Side-chain replacements in a nanobody designed against PqqD

The target was PqqD, a pyrroloquinoline quinone biosynthesis protein from candidate division MSBL1; the sequence used may represent one domain. Its site comprised a largely hydrophobic strand surface bordered by charged residues, and an adjoining pocket between helices.

Target sequence: MELSKHAKVRMEKFGAVIFDTLKEDVFTTNEQGAEIVQLLQNGKSQREIIEELTNRYDENHDDIASDVNNFLDELAEKEILVGVE

Starting nanobody: QVQLVESGGGSVQAGGSLRLSCAASGYISSSGLMAWFRQAPGKGDERVAVIFLGDGDTNYADSVKGRFTISQDNAKNTVYLQMNSLKPEDTALYYCASLDPSSRFRLEFNWGQGTQVTVSS

Here is the predicted structure of the unmutated complex.
């Protein structure tokens, strides 16, 4: 999976802003969501993202996995994330 | 916590100008983001303009580039939309928006009641 070529990412202190240049839409995240976006830009898989956040936040793996899955599903629904298997 | 109050709407003939104001009461991060959206009759919401409050950078929908300008008042929590060369297709309810938390990883726009702009030929 990877970010769409139409998704232009802008990092801010509050999080990430993703402009969809095809749909002219805007998707916004907080700081933790921006970390996921950065990991996607670095070619990380869903499993790798879940493992990274589980380690960073010292949280229950299943809770992190559920939240990450919901976030990635939203990105895929909006066609910001492509190649979701 | 944040209340957004839009003003400056009205009726104008095509080719005219209007300036919309959005006053925010409450906390808006100085590195945050504010936007103007519009909803035309029978259509969905359209992002018109965005301003990044930290550095003043802007982004516009293609349909308004060169005609509309978003700006911020110095320390007053107020954002403006200057609308020039107005066309009948600019007729819409215009509303301003700021970012609120919506889920673990998301911010989403929170907006006011809006101000009506009507452009007649």

All structures and effects on binding described here were computed, not measured. Numbering is sequential along each chain, without an antibody scheme. Each nanobody mutant was built from and compared with the reference, the best design up to that point.

1. Ser31Leu + Leu33Trp + Arg104Leu altered CDR1 and CDR3. Ser31 had grazed target Lys13 and Phe14, Leu33 had rested on target Phe14 and Val17, and Arg104 had formed salt bridges with target Glu59 and Asp67. Predicted affinity was much lower, and no reliable pose emerged. Lost charge pairing or crowding by tryptophan could have been responsible.

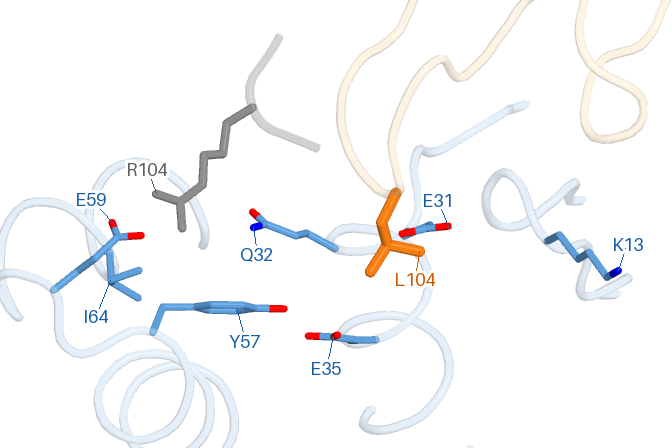
Arg104Leu overlaid on the reference pose near target Gln32, Tyr57 and Glu59, with the old side chain gray, the new one orange and target residues blue. Only one of the repeated predictions is pictured each time, with dashes for its possible hydrogen bonds; only those that persist from model to model count as bonds in the text.

2. In Leu33Phe + Leu107Asn, Leu33 had touched target Phe14 and Val17, while CDR3 Leu107 had lain against target Phe14 and Thr28 to Asn30. The mutant outperformed the starting design in silico and became the reference. Phe33 additionally reached target Val26, Asn107 hydrogen-bonded to the backbone of target Phe14 and Thr29, and framework Arg47 paired with target Glu24. Either replacement may have supplied the gain.

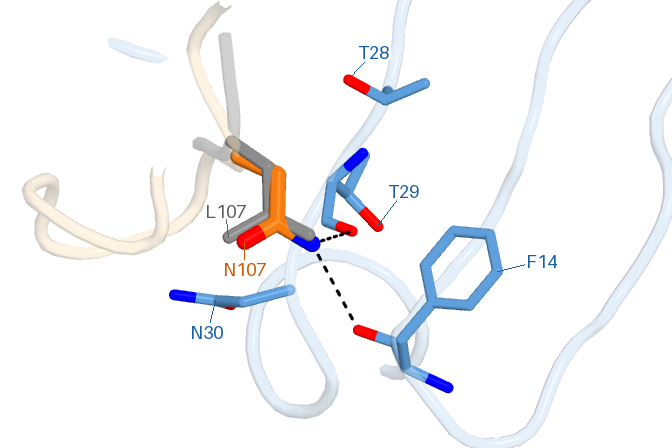
Leu107Asn beside target Phe14, Thr28, Thr29 and Asn30.

3. Phe33Leu + Asn107Leu + Phe109Leu reversed both replacements and shortened CDR3 Phe109, which had covered target Val26 and Thr28. It underperformed badly in silico. Leu33 retained only target Phe14, Leu107 lacked asparagine's side-chain hydrogen bonds, and Leu109 scarcely reached the strand, suggesting that this surface was too thinly covered.

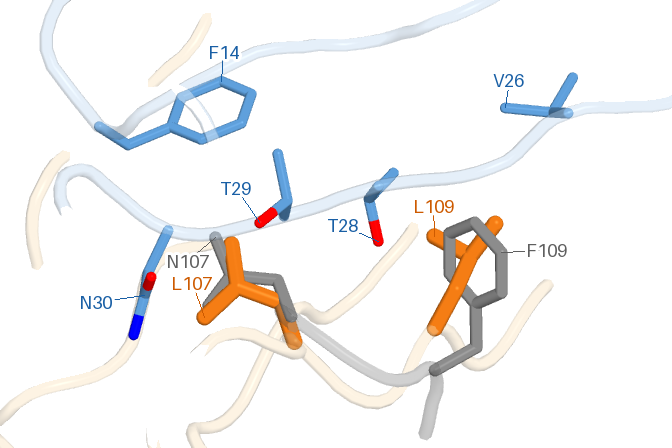
Asn107Leu + Phe109Leu with target Phe14, Val26 and Thr28.

4. Gly54Glu + Asn107Leu + Phe109Leu changed the same strand-contacting CDR3 residues and a CDR2 glycine with no stable contact. Predicted affinity fell far below the reference. Glu54 found no partner, the pose shifted, and binder Phe33, Phe37 and Leu109 were all out of contact with target Val26, a probable source of the loss.

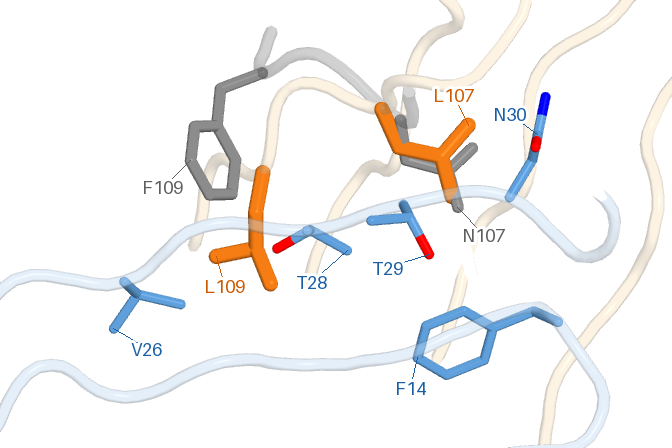
Asn107Leu + Phe109Leu near target Val26 and Thr28 to Asn30.

5. Before Ser31Asp + Asp57Ser + Phe105Trp, Ser31 had brushed target Phe14, and CDR2 Asp57 had paired with target Arg10. CDR3 Phe105 had filled the helical pocket, which included target Ile36, Leu53, Val68 and Phe71. Predicted affinity was far lower, and the nanobody could not be placed with confidence. An oversized ring and a missing salt bridge were both plausible causes.

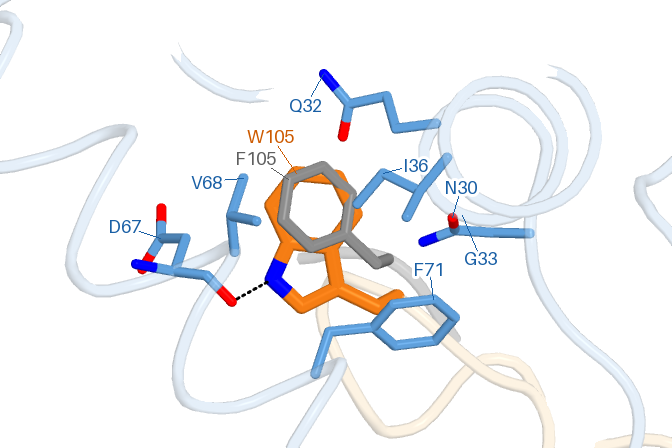
Phe105Trp among target Ile36, Val68 and Phe71.

6. Gly54Glu + Asn107Leu replaced the non-contacting glycine and the asparagine bonded to the target backbone. The mutant underperformed in silico. Glu54 remained unpaired, while Asn107's side-chain bonds and binder Arg47's salt bridge to target Glu24 disappeared. The loss was milder than in mutant 4, which differed only by Phe109Leu, implying that the ring at 109 was useful.

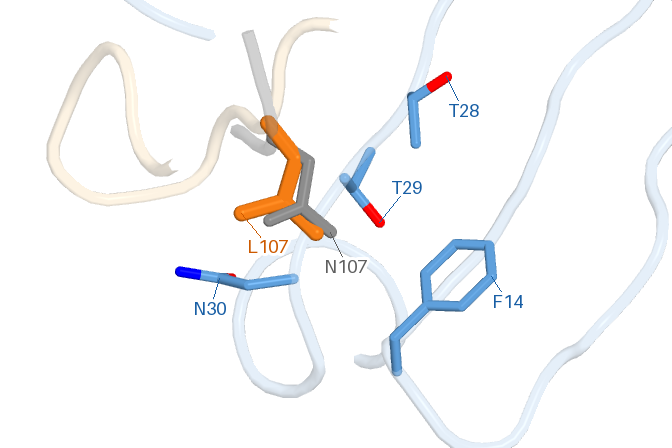
Asn107Leu against target Phe14 and Thr28 to Asn30.

7. Asn107Leu + Phe109Leu removed the amide bonded to target Phe14 and Thr29 and the ring over target Val26 and Thr28. Predicted affinity was lower. Leu109 made only glancing contact, and binder Phe33 and Phe37 left target Val26, consistent with looser packing. Mutant 4 had fared worse, so Gly54Glu appeared unfavorable in this background.

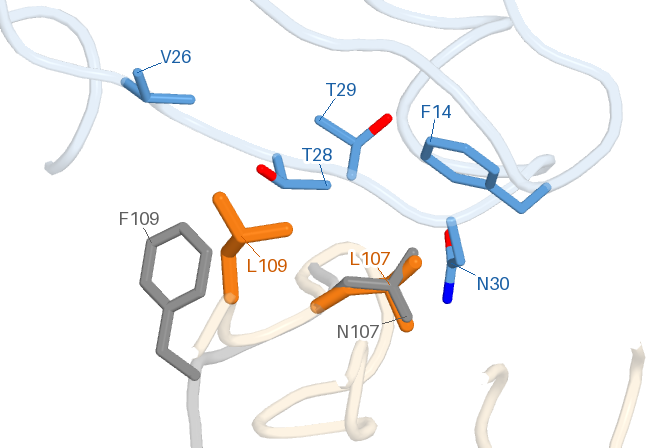
Asn107Leu + Phe109Leu facing target Phe14, Val26 and Thr28.

8. In Ser31Leu + Phe33Leu + Gly54Glu, Ser31 had skimmed target Phe14, Phe33 had contacted target Phe14, Val17 and Val26, and Gly54 had lacked a partner. Predicted affinity was higher, and this mutant became the reference. Leu31 made no steady contact and Leu33 gave up target Val26, but Glu54 now formed a salt bridge with target Lys13, despite lying near target Glu12. That pairing may have helped, although its effect was not isolated.

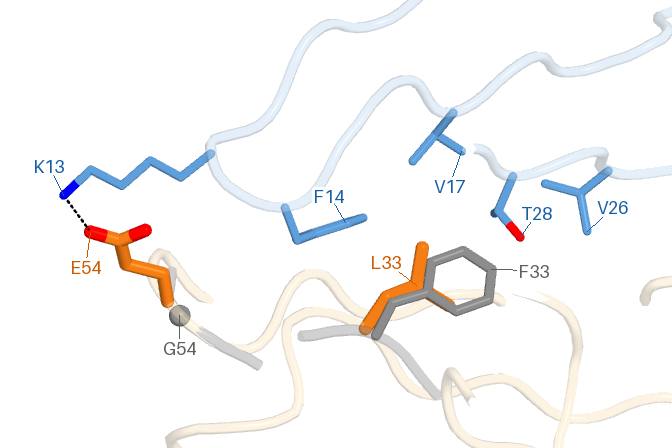
Phe33Leu + Gly54Glu with target Lys13, Phe14, Val17 and Val26.

9. Asp57Pro + Arg104His + Arg106Gln replaced charged residues. Asp57 had paired with target Arg10, Arg104 with target Glu59 and Asp67, and CDR3 Arg106 with target Glu74 while lying against target Phe27 and Phe71. The mutant underperformed by a wide margin in silico. All these salt bridges vanished and His104 made no stable contact, pointing to lost charge complementarity.

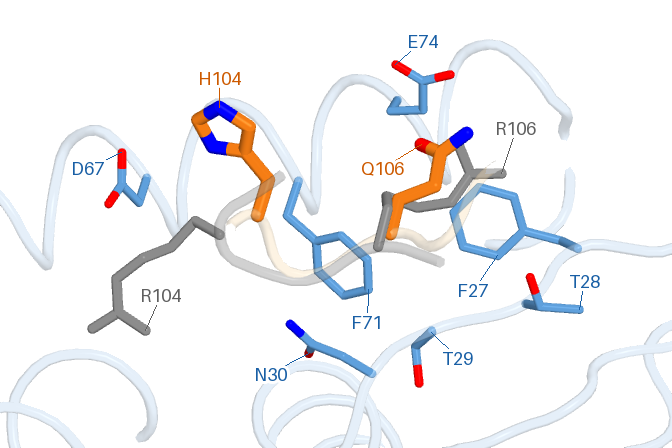
Arg104His + Arg106Gln near target Phe27, Asp67, Phe71 and Glu74.

10. Val50Phe + Phe105Leu + Phe109Leu enlarged a CDR2 valine on target Phe19 and removed the rings in the helical pocket and on target Val26. Predicted affinity was much lower, with no dependable pose. Leucine may have underfilled the aromatic sites, or Phe50 may have crowded the interface.

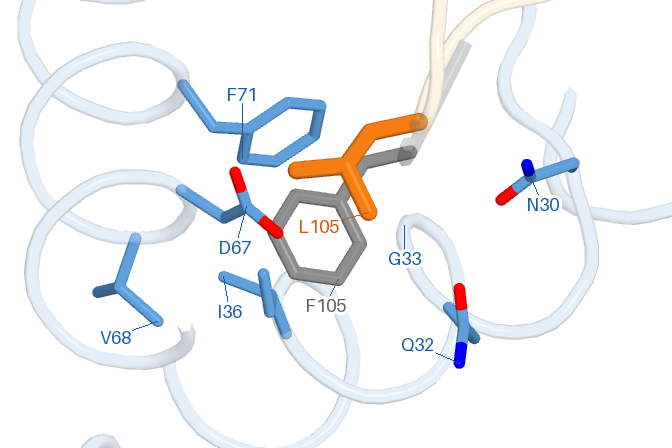
Phe105Leu among target Ile36, Val68 and Phe71.

11. Val50Leu + Arg104Val + Arg106Leu changed the valine on target Phe19 and the arginines paired with target Glu59, Asp67 and Glu74. In silico, it greatly underperformed the reference and gave no trustworthy pose. Aliphatic side chains cannot pair with those acids, which probably contributed.

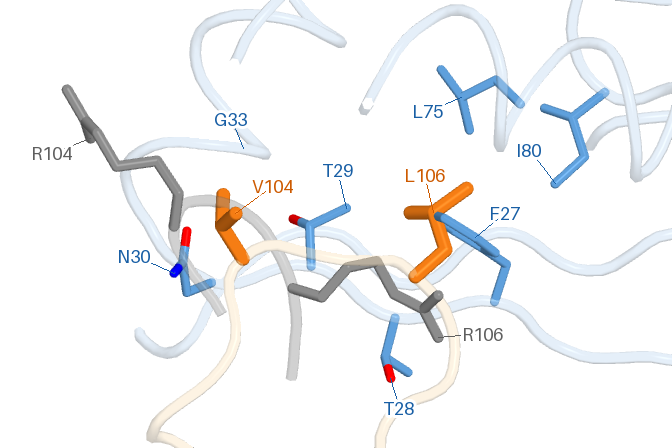
Arg104Val + Arg106Leu overlaid on the reference pose near target Phe27 to Asn30.

12. Asn107Leu + Phe109Leu was applied to mutant 8, where Asn107 had bonded to the target backbone and Phe109 had covered target Val26. Predicted affinity dropped sharply. Leu109 merely grazed target Thr28, and binder Arg47 lost its salt bridge to target Glu24. Leucine again seemed too small for position 109.

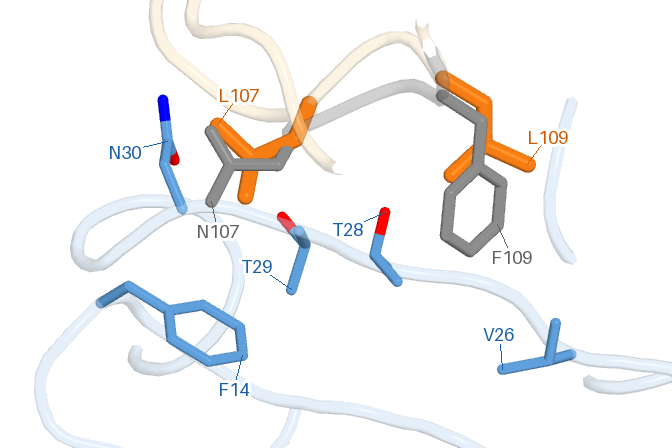
Asn107Leu + Phe109Leu beside target Phe14, Val26 and Thr28.

13. Gly32Tyr + Asn107Leu replaced a CDR1 glycine that had lightly touched target Phe14 and the asparagine bonded to that residue's backbone. The mutant underperformed in silico. Both new side chains lay against target Phe14, but Asn107's side-chain bonds were lost, as was binder Ser103's bond to target Asn30. The contacts did not establish which replacement was costly.

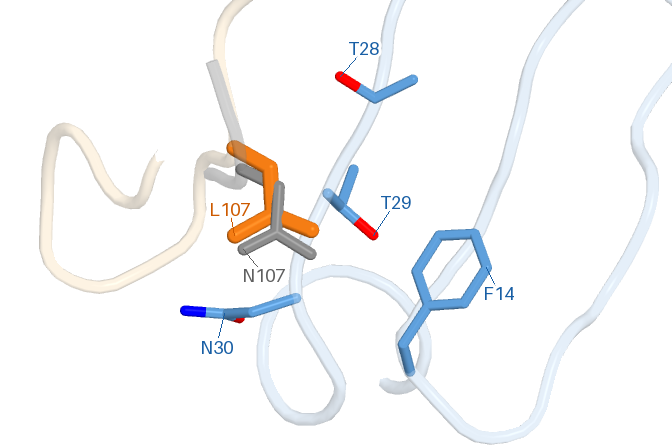
Asn107Leu with target Phe14, Thr28, Thr29 and Asn30.

14. In Gly32Val + Arg104His + Asn107Tyr, Gly32 and Asn107 had bordered target Phe14, and Arg104 had bonded to target Gln32, Glu59 and Asp67. Predicted affinity was far lower. Val32 and Tyr107 contacted target Phe14, but His104 formed no salt bridges and binder Phe105 lost target Leu53. Weaker anchoring at the helices was a likely cause.

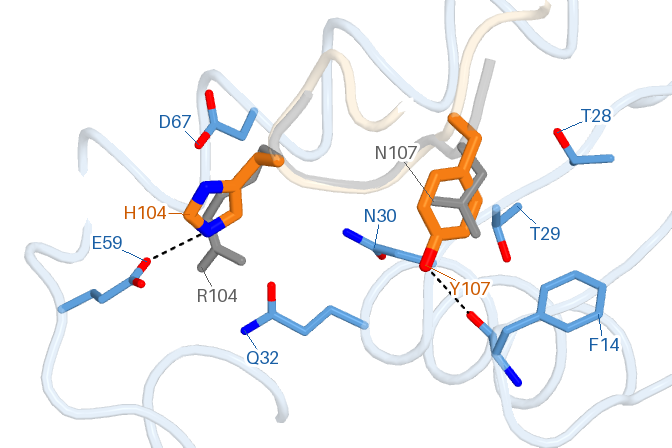
Arg104His + Asn107Tyr near target Phe14, Gln32, Glu59 and Asp67.

15. Leu99Trp + Phe105Trp enlarged CDR3 Leu99, which had rested on target Phe14 and Thr28, and the phenylalanine in the helical pocket. It underperformed heavily in silico, and its placement was uncertain. One or both sites may have been too tight for tryptophan.

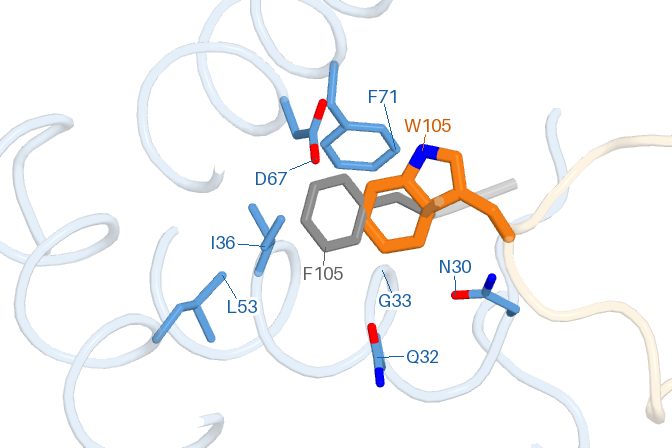
Phe105Trp overlaid on the reference pose among target Ile36, Leu53 and Phe71.

16. Leu33Gln + Phe52Tyr + Ser103Asn altered every CDR. Leu33 had touched target Phe14 and Val17, Phe52 had sat among target Arg10, Glu12, Val17 and Phe19, and the Ser103 backbone had bonded to target Asn30. Predicted affinity was much lower, and no convincing pose remained. Burying polar groups on the hydrophobic strand surface may have been costly.

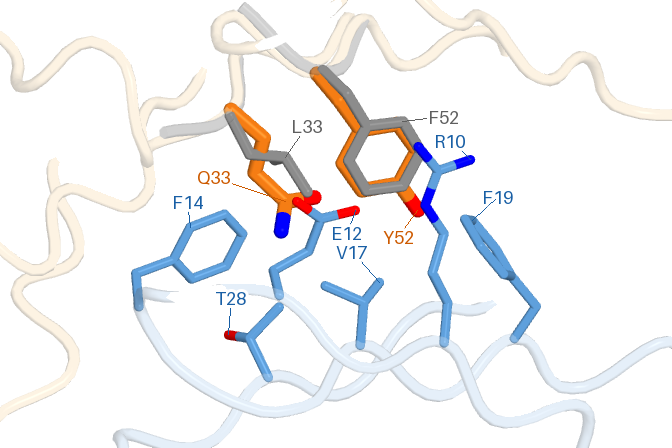
Leu33Gln + Phe52Tyr overlaid on the reference pose near target Phe14, Val17 and Phe19.

17. Arg106Gln + Asn107Trp replaced the arginine on target Phe27, Phe71 and Glu74 and the asparagine bonded to the target backbone. Predicted affinity was essentially unchanged, and the reference was retained. Gln106 kept target Phe27 and hydrogen-bonded to target Glu74, while Trp107 lay along the strand and preserved the bonds to its backbone. These contacts apparently made up for those lost.

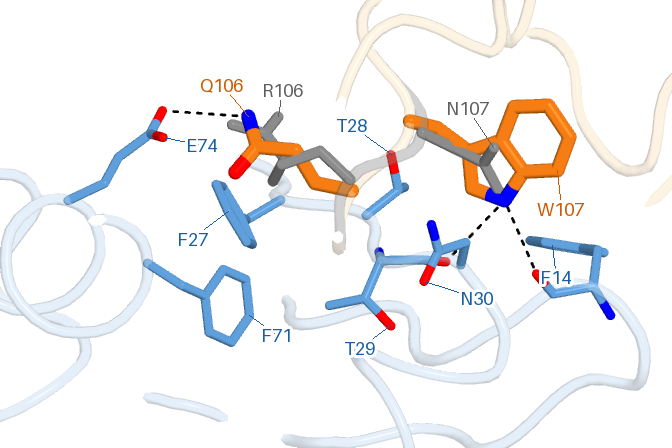
Arg106Gln + Asn107Trp with target Phe14, Phe27, Thr28 and Glu74.

18. In Ser102Gly + Asn107Leu, CDR3 Ser102 had made no steady contact, whereas Asn107 had bonded to target Phe14, Thr28 and Thr29. The mutant outperformed the reference in silico and replaced it. Leu107 packed along the strand and kept the backbone bonds to target Thr28, which binder Phe109 now also touched. Gly102 had no stable partner. Because other Asn107Leu mutants had fared worse, glycine may have eased the loop's conformation, though the contacts did not show this.

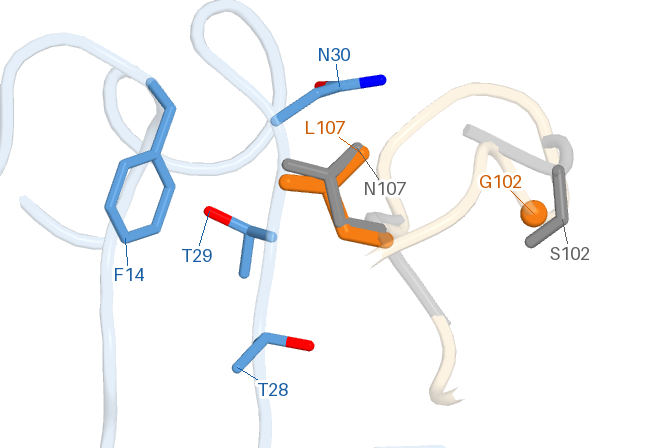
Ser102Gly + Asn107Leu with target Phe14 and Thr28 to Asn30.

19. Gly32Met + Phe52His + Arg106Val changed the glycine near target Phe14, the ring over target Val17 and Phe19, and the arginine paired with target Glu74. Predicted affinity was far lower. Met32 added little contact, His52 touched only target Lys13, and Val106 kept target Phe27 and Phe71 but lost the salt bridge. Lost packing and lost charge pairing probably both mattered.

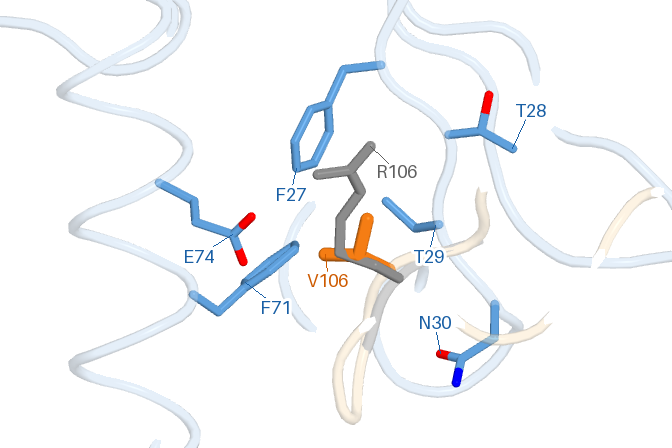
Arg106Val beside target Phe27, Phe71 and Glu74.

Mutant 18 was the best design overall. It differed from the start by Ser31Leu + Gly54Glu + Ser102Gly, with positions 33 and 107 restored to leucine. Its predicted affinity was far higher than that of the start, and its interface was modelled with confidence.

Final nanobody: QVQLVESGGGSVQAGGSLRLSCAASGYISSLGLMAWFRQAPGKGDERVAVIFLEDGDTNYADSVKGRFTISQDNAKNTVYLQMNSLKPEDTALYYCASLDPGSRFRLEFNWGQGTQVTVSS

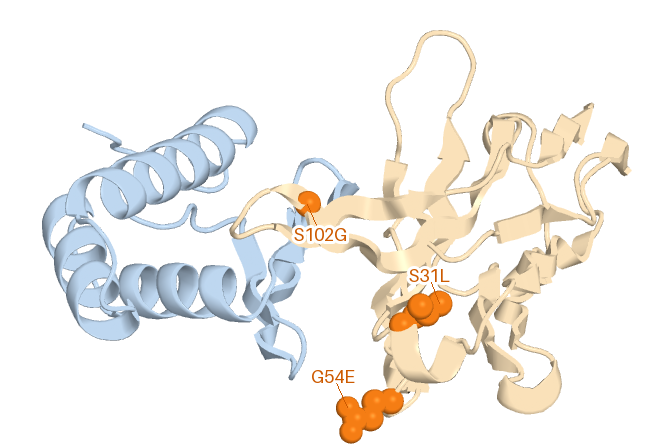
The final complex, with the target pale blue, the nanobody pale orange and side chains differing from the start as orange spheres.

The predictions favored a binder whose CDR3 backbone paired with target Thr28 and Asn30, with Phe105 in the helical pocket and Arg104 facing target Glu59 and Asp67. On the strand surface they favored binder Phe52 and Phe109, supported by Val50, Leu99 and leucine or phenylalanine at 33. At the rim, binder Asp55 and Asp57 matched target Arg10, Glu54 matched target Lys13, and Arg47 matched target Glu24. Binder position 106 appeared to suit a side chain able to bond to target Glu74, while 107 accepted leucine, asparagine or tryptophan depending on the accompanying replacements. The net gains came from peripheral changes that left this core intact.

The predictions argued against shortening binder Phe109 to leucine. They also disfavored resizing Phe105, replacing Arg104, enlarging Gly32 or adding polarity at 33 and 52, although these changes were seen only in combination with others.